Side-chain swaps in a minibinder against a bacterial proteophosphoglycan

The target is a protein from Alphaproteobacteria annotated as a proteophosphoglycan, and the sequence used here may be just one domain of it.

Target sequence: MSDQDKRDGLVASGKGGGKPPEPLLPNLNNCGDIGLKIARDGTWFYQGGPINRKPLVKLFASVLRREDGGFYLVTPVEKVPIAVEAEPFVAVALTQEGSGADQRLTFRTNVDDAVTADAAHPIGFRAEAGGYAPYVVVRDGLRARLARPVYYELAALAVETDVEGQIGIGVWSGGVFFPFPMEED

The starting binder is a helical design of 67 residues: QRRRLRLSDLFRLIAEADQPPDLSPDRQRELLAVIEDLFRELVEAGAMSEAFREAFREVMRELRARQ

Structure prediction before any mutation:
């Protein structure tokens, strides 16, 4: 049997033996979409099926980039689009160290990145129906949306401060004050 | 190599190896060998970060452990 038989238990592979990648691979002339998607909750899907193994998700995430308003898996020789429904990562834990202006807030993502919020990794808020969704920038324009428990932890750390002559409510981290959006009267 | 090796090919093979139904042991070994060969070629071409390399090693450990 040839290496094109997906019923042979290797959905993407063909015949056994040999080394040549092409005989094991289906026709790959489809150079764009490989069927990867990141859902709103941070779950990765391959051709509609969830990828539940964290190390595999971490592998794909390691080459994820945001370019030209879209998301791509990027190498020196190709740039493959990937669909992202909201933010590509989710912050699932928050660790607080220090206090006041010396506070450092470190977020851990669902792909085990850890980032301390600072000028290079700002906390921001994305407008959405009914309010704002908080996020932290992990790298190169890739955001992690704060999971609800992390969001409540962050809100509990909010303080008032004078920012450029205007009172704001927000949090300190990494030497930077990150204001929360305010309701307008 | 002149096959225009692609990271998308590597990712697709790894994702297929992870999907049910389980492969026969012989097919699993063959697929993992191809995956490792592609990874080696990508690393030799200078395309891969240290974070990618570490994640790849972890993935391969888990896939081999399923045998």
């Amino acid at each position: 049997m040839s290496d094109q038989d997906k019923r042979d238990g290797l959905v993407a592979s063909g015949k056994g033996g040999g080394k040549p990648p092409e005989p094991l691979l289906p026709n790959l002339n489809n150079c764009g979409d490989i069927g990867l998607k990141i859902a709103r909750d941070g779950t990765w899907f391959y051709q509609g099926g969830p990828i539940n193994r964290k190390p595999l998700v971490k592998l794909f995430a390691s080459v994820l980039r945001r370019e030209d308003g879209g998301f791509y898996l990027v190498t020196p020789v190709e740039k493959v689009p990937i669909a992202v429904e909201a933010e590509p990562f989710v912050a699932v834990a928050l660790t607080q160290e220090g206090s006041g202006a010396d506070q450092r807030l470190t977020f851990r993502t669902n792909v085990d990145d850890a980032v301390t919020a600072d000028a290079a990794h700002p906390i921001g808020f994305r407008a959405e129906a009914g309010g704002y969704a908080p996020y932290v920038v992990v790298r190169d324009g890739l955001r992690a949306r704060l999971a609800r428990p992390v969001y409540y932890e962050l809100a509990a750390l909010a303080v008032e401060t004078d920012v450029e002559g205007q009172i704001g409510i927000g949090v300190w981290s990494g030497g930077v004050f990150f204001p929360f959006p305010m309701e307008e009267d | 190599q002149r096959r225009r090796l692609r990271l998308s090919d590597l990712f697709r093979l790894i994702a297929e190896a992870d999907q049910p139904p389980d492969l026969s042991p012989d097919r699993q070994r063959e697929l993992l060998a191809v995956i490792e060969d592609l990874f080696r070629e990508l690393v030799e071409a200078g395309a891969m970060s240290e974070a990618f390399r570490e994640a790849f090693r972890e993935v391969m450990r888990e896939l081999r452990a399923r045998q």

The site on the target is largely hydrophobic. A helical stretch supplies Pro55, Leu56, Lys58, Leu59, Phe60, Ser62 and Val63, strands contribute Leu36, Tyr46, Leu73, Thr75 and Glu78, and loops add Ile34, Ile51, Arg53, Pro76 and Val77. The starting binder meets this surface mainly with its first and third helices.

All structures and binding outcomes here are computational estimates, and none has been measured. Each mutant carries a single swap and is compared with the template, meaning the best design up to that point.

1. Ala55→Val enlarges a residue in the binder's third helix that rests against the target's Leu59. The mutant is expected to be a weaker binder, so the template stays. Its placement on the target is too uncertain for new contacts to be read. Valine may be too bulky here, and its branched β-carbon suits a helix less well than alanine does.

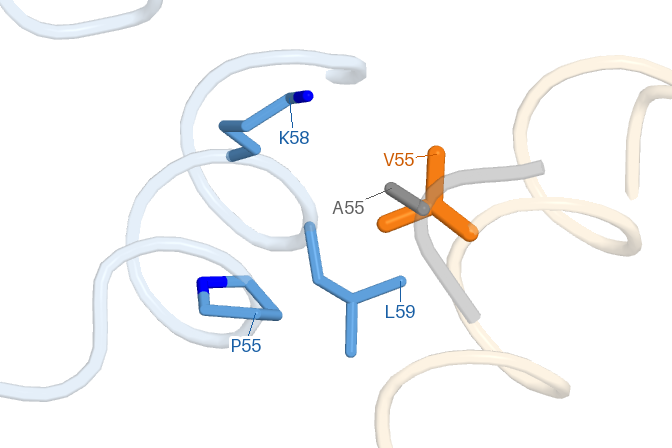
Ala55→Val near the target's Pro55, Lys58 and Leu59, with the old side chain in gray, the new one in orange and target residues in blue. Only one of the repeated predictions is pictured each time, with dashes for its possible hydrogen bonds; only those that persist from model to model count as bonds in the text.

2. Arg6→Pro alters the loop before the binder's first helix, where the arginine forms a salt bridge with the target's Glu78. Predicted binding is about the same, and the swap is not kept. Proline cannot make that bridge, which suggests the charge pair is dispensable, but the modelled complex is unreliable and the inference is tentative.

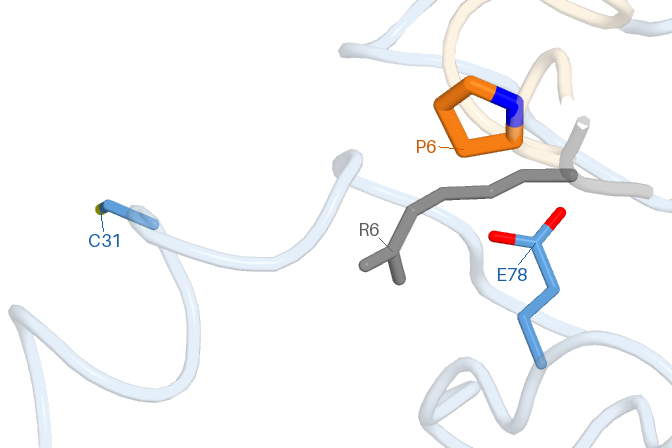
Arg6→Pro with the target's Cys31 and Glu78.

3. Leu13→Val shortens a first-helix side chain that has no consistent contact with the target. This mutant is expected to bind about as well as the template, which is retained. The binder moves on the site, but valine finds no regular partner either, so the position probably contributes little directly.

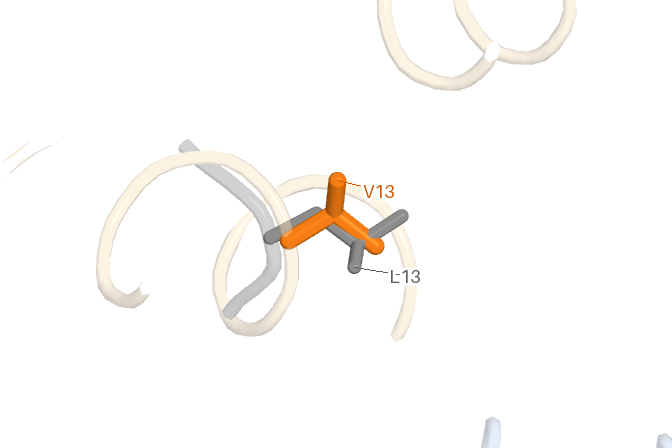
Leu13→Val, with the old binder overlaid on the new pose and no target residue near enough to show.

4. Ala15→Ser adds a hydroxyl to a first-helix residue lying against the target's Tyr46. The prediction is essentially unchanged, and alanine stays. Serine only grazes the target's Tyr46 and Leu56. As the binder resettles, its Phe11 leaves the target's Val63, its Arg12 leaves Tyr46 and its Asp18 leaves Leu56. These contacts seem to matter little, since losing them carries no evident cost.

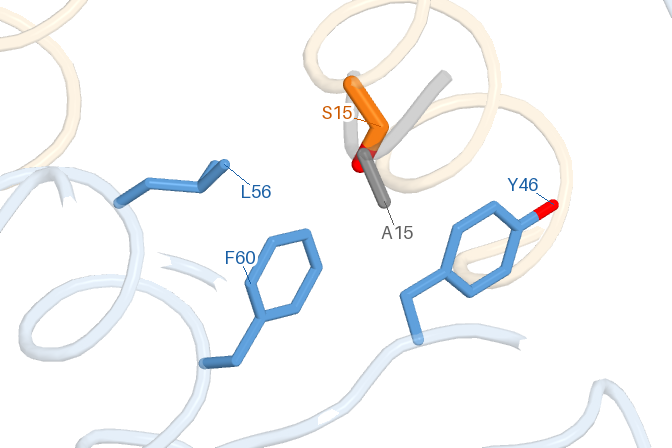
Ala15→Ser beside the target's Tyr46, Leu56 and Phe60.

5. Arg12→Lys keeps the positive charge at another first-helix position that leans on the target's Tyr46. The mutant is expected to be neither a stronger nor a weaker binder and is set aside. In a shifted complex, lysine merely brushes the ring. Arginine's flat guanidinium group can lie well against aromatics, but it apparently offers little advantage here.

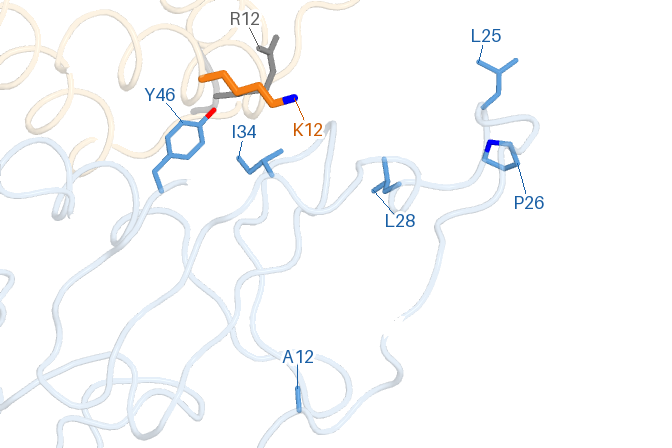
Arg12→Lys with nearby target residues, including Leu28, Ile34 and Tyr46.

6. Asp9→Leu puts a hydrophobic side chain in the first helix, where the aspartate makes no lasting contact with the target. Again the predicted binding hardly changes, and the template stands. The mutant cannot be placed with confidence, so whether leucine reaches the target remains open.

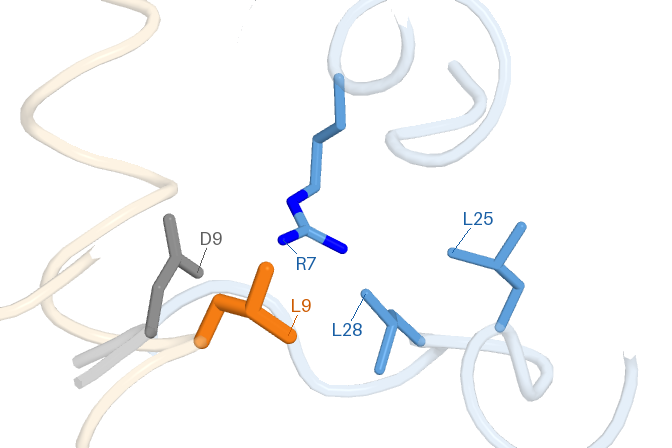
Asp9→Leu with the target's Arg7, Leu25 and Leu28.

7. Phe11→Leu replaces a first-helix aromatic ring that sits against the target's Leu59, Phe60, Val63 and Leu73. The mutant is expected to be a much stronger binder and becomes the template. The binder reseats, with Leu11 still touching the target's Phe60 but now also meeting Leu36, Tyr46 and Leu56. The binder's Leu7 gains contact with Phe60 too. Meanwhile its Ser8 loses a backbone hydrogen bond to the target's Glu78, its Arg12 comes off Tyr46 and its Asp18 comes off Leu56. The likely explanation is shape: a smaller, more flexible side chain lets the helix settle into the hydrophobic patch in a way the rigid ring does not, outweighing those losses.

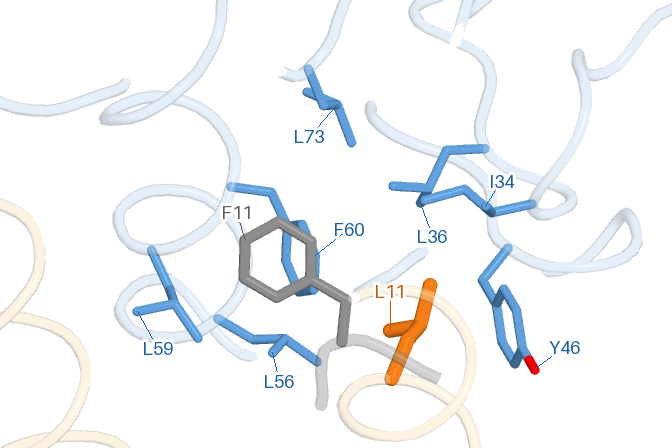
Phe11→Leu among target residues including Leu36, Tyr46, Leu56, Leu59, Phe60 and Leu73.

8. Leu11→Ile exchanges the new leucine, which touches the target's Leu36, Tyr46, Leu56 and Phe60, for its isomer. A weaker binder is expected, so Leu11 is carried forward. The binder moves, and isoleucine keeps the other partners but loses Leu56. The two side chains have nearly the same volume and hydrophobicity, so the difference probably lies in branching next to the backbone. Taken with phenylalanine, this points to a pocket that is particular about shape.

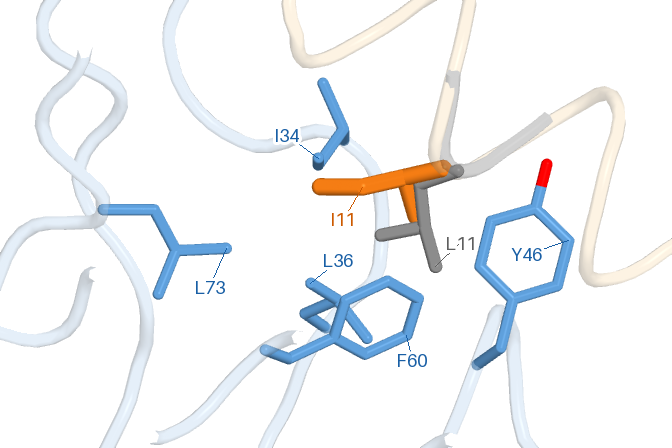
Leu11→Ile with the target's Ile34, Leu36, Tyr46, Phe60 and Leu73, the old binder overlaid on the new pose.

9. Leu7→Arg introduces a charge near the start of the first helix. The leucine nestles against the target's Phe60, Leu73, Thr75 and Glu78, and also makes a backbone hydrogen bond with Glu78. This mutant is expected to be a far weaker binder and is dropped. Arginine holds no persistent contact, even with the acidic Glu78, and the hydrogen bond is gone. The displaced binder picks up contacts elsewhere, such as its Leu42 with the target's Pro76, while its Ser8 leaves the target's Ile34. Presumably the largely nonpolar recess cannot accommodate a long, charged group, and the binder loses an anchor.

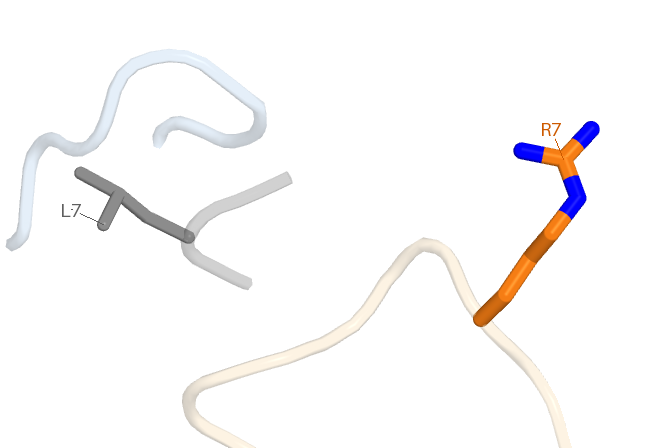
Leu7→Arg, with the old binder superposed on the new pose and no target residue within drawing range.

10. Phe52→Tyr adds a hydroxyl to the third-helix ring that covers the target's Leu59 and Val63. The expectation is a much weaker binder, and phenylalanine stays. Tyrosine ends up against the target's Ala61, Ser62 and Arg139, hydrogen bonding to the arginine. In the altered arrangement, the binder's Met48 loses the target's Pro76 and its Ala55 loses Leu59, although its Leu10 gains Phe60 and its Leu11 gains Ile34. The hydroxyl's need for a polar partner probably draws the ring off its hydrophobic seat, and the new bond does not make up for that.

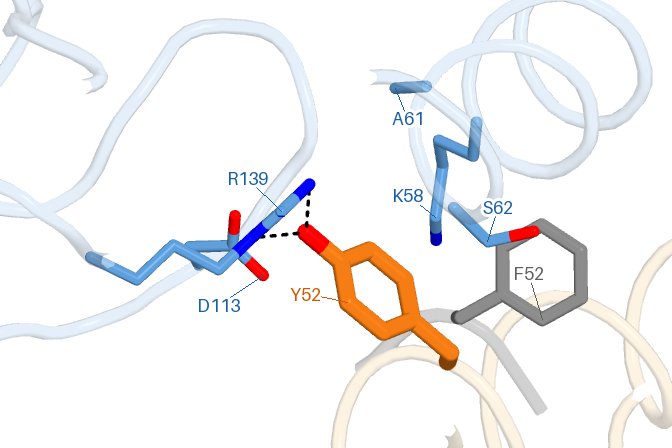
Phe52→Tyr near target residues including Ala61, Ser62 and Arg139, with the old binder overlaid on the new pose.

11. Glu62→Lys reverses the charge of a third-helix residue that forms a salt bridge with the target's Arg53 and touches its Pro55. Here the mutant is expected to be a far weaker binder, leaving the template unchanged. Lysine still touches Pro55, but the bridge is lost, the binder shifts, and its Ala15 parts from the target's Tyr46. With Arg53 and Lys58 on this side of the target, attraction has probably turned into repulsion, though the swap cannot separate that from the simple loss of the bridge.

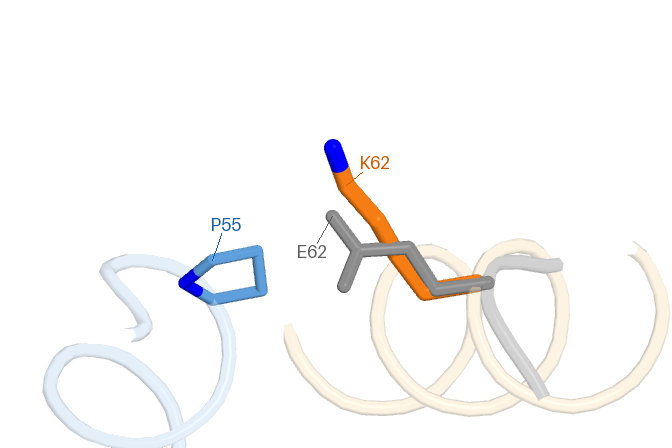
Glu62→Lys beside the target's Pro55, with the old binder superposed on the new pose.

12. Ala45→Leu enlarges a second-helix residue that only skims the target's Pro76 and Val77. No real change in binding is predicted, and the swap is not adopted. Although the binder moves, leucine's contact with the same residues is just as faint. The position seems too peripheral for extra bulk to be buried.

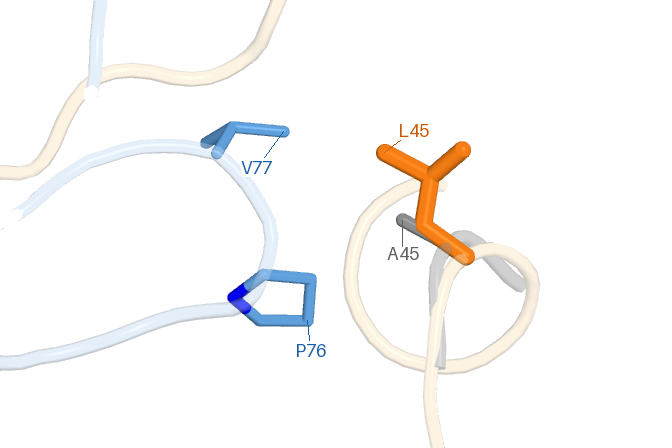
Ala45→Leu near the target's Pro76 and Val77, with the old binder overlaid on the new pose.

13. Val59→Ile lengthens a third-helix side chain that lies against the target's Pro55 and Leu56. The mutant is expected to be a comparable binder, so valine remains. Isoleucine keeps those contacts and also reaches the target's Leu59. There appears to be room for the additional carbon, but little to gain from it.

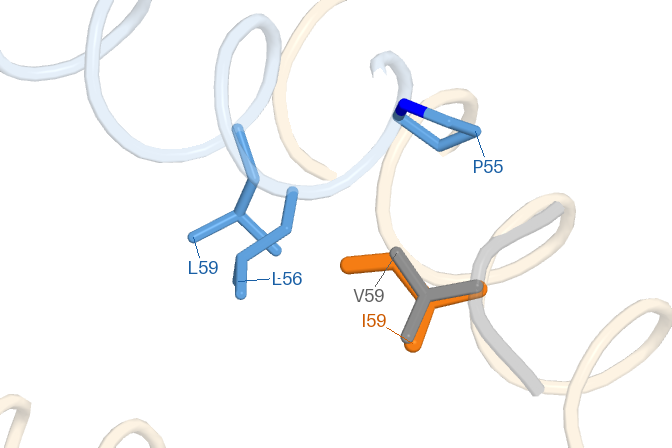
Val59→Ile against the target's Pro55, Leu56 and Leu59.

14. Ile14→Asp puts an acid in the first helix in place of a hydrophobic residue that touches the target's Leu56. A much stronger binder is expected, and this mutant becomes the template. Aspartate stays against Leu56 and forms a salt bridge with the target's Arg53. The binder adjusts so that its Leu10 meets the target's Leu56 and Leu59, and its Leu11 reaches Ile51. In exchange, its Ser8 leaves the target's Ile34, its Ala15 leaves Tyr46 and its Asp18 leaves Arg53. Position 14 appears to sit where the hydrophobic patch meets a basic rim, so a short acid can pair with the arginine while the neighbouring leucines cover the nonpolar surface. Both effects may contribute.

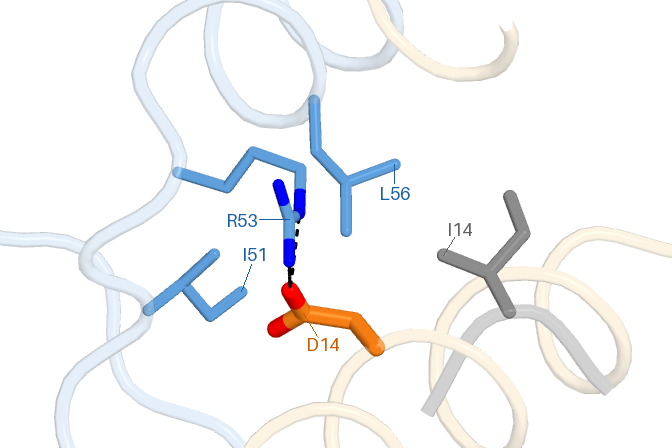
Ile14→Asp with the target's Ile51, Arg53 and Leu56.

15. Leu5→His changes a residue in the binder's N-terminal loop that makes only glancing contact with the target's Val77 and Glu78. The mutant is expected to be a far weaker binder and is not kept. Histidine has no regular contact with the target, and the binder slips. Its Leu10 trades the target's Leu59 for Phe60, its Leu11 loses Ile51 and its Leu42 loses Pro76. Leucine's own light contacts do not explain so large an effect. It may instead help hold the loop and first helix in position.

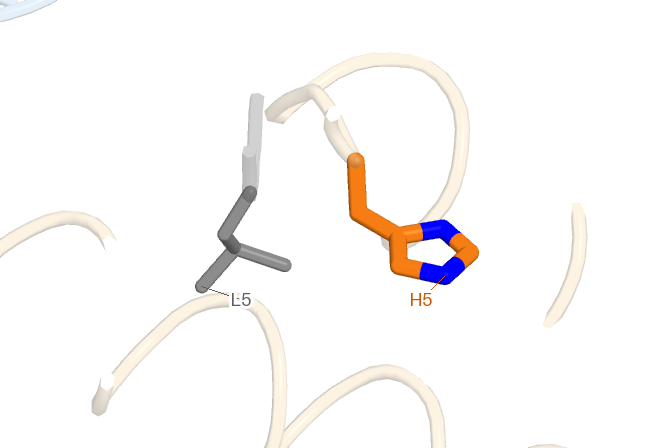
Leu5→His, with the old binder overlaid on the new pose and no target residue close enough to appear.

The best design overall is mutant 14, which combines Phe11→Leu and Ile14→Asp. Its interface is modelled with confidence, and it is expected to be a much stronger binder than the starting design.

Final sequence: QRRRLRLSDLLRLDAEADQPPDLSPDRQRELLAVIEDLFRELVEAGAMSEAFREAFREVMRELRARQ

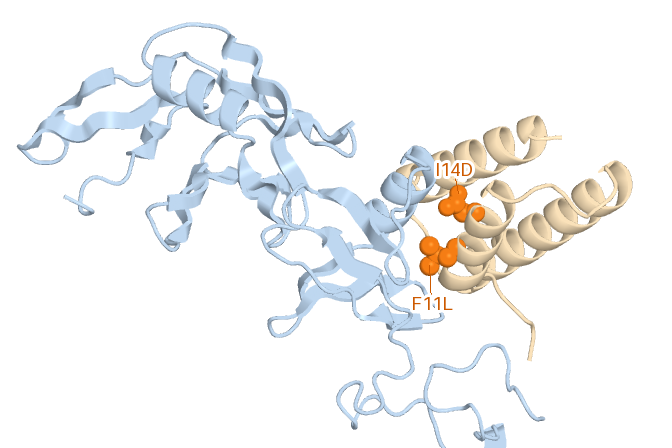
The whole final complex, with the target in pale blue, the binder in pale orange and the changed side chains, Leu11 and Asp14, as orange spheres.

Against this target, the predictions favor well-fitted nonpolar side chains over the centre of the site. The binder's Leu7 lies against the target's Phe60, Leu73 and Thr75, with a backbone hydrogen bond to Glu78. At binder position 11, leucine is preferred to phenylalanine or isoleucine and meets the target's Leu36, Tyr46, Ile51 and Phe60. From the third helix, Phe52 covers the target's Leu59 and Val63, with a small Ala55 nearby, while binder position 59 accepts valine or isoleucine.

At the basic rim, the predictions favor acids. The binder's Asp14 and Glu62 both pair with the target's Arg53, and its Glu58, which was not varied, pairs with Lys58. They also favor keeping the binder's Leu5, although its role is unclear. The swaps tried at binder positions 6, 9, 12, 13, 15 and 45 make little predicted difference. The changes to avoid in the binder are arginine at 7, a hydroxyl on the ring at 52, a positive charge at 62, histidine at 5 and, less severely, β-branched side chains at 11 and 55.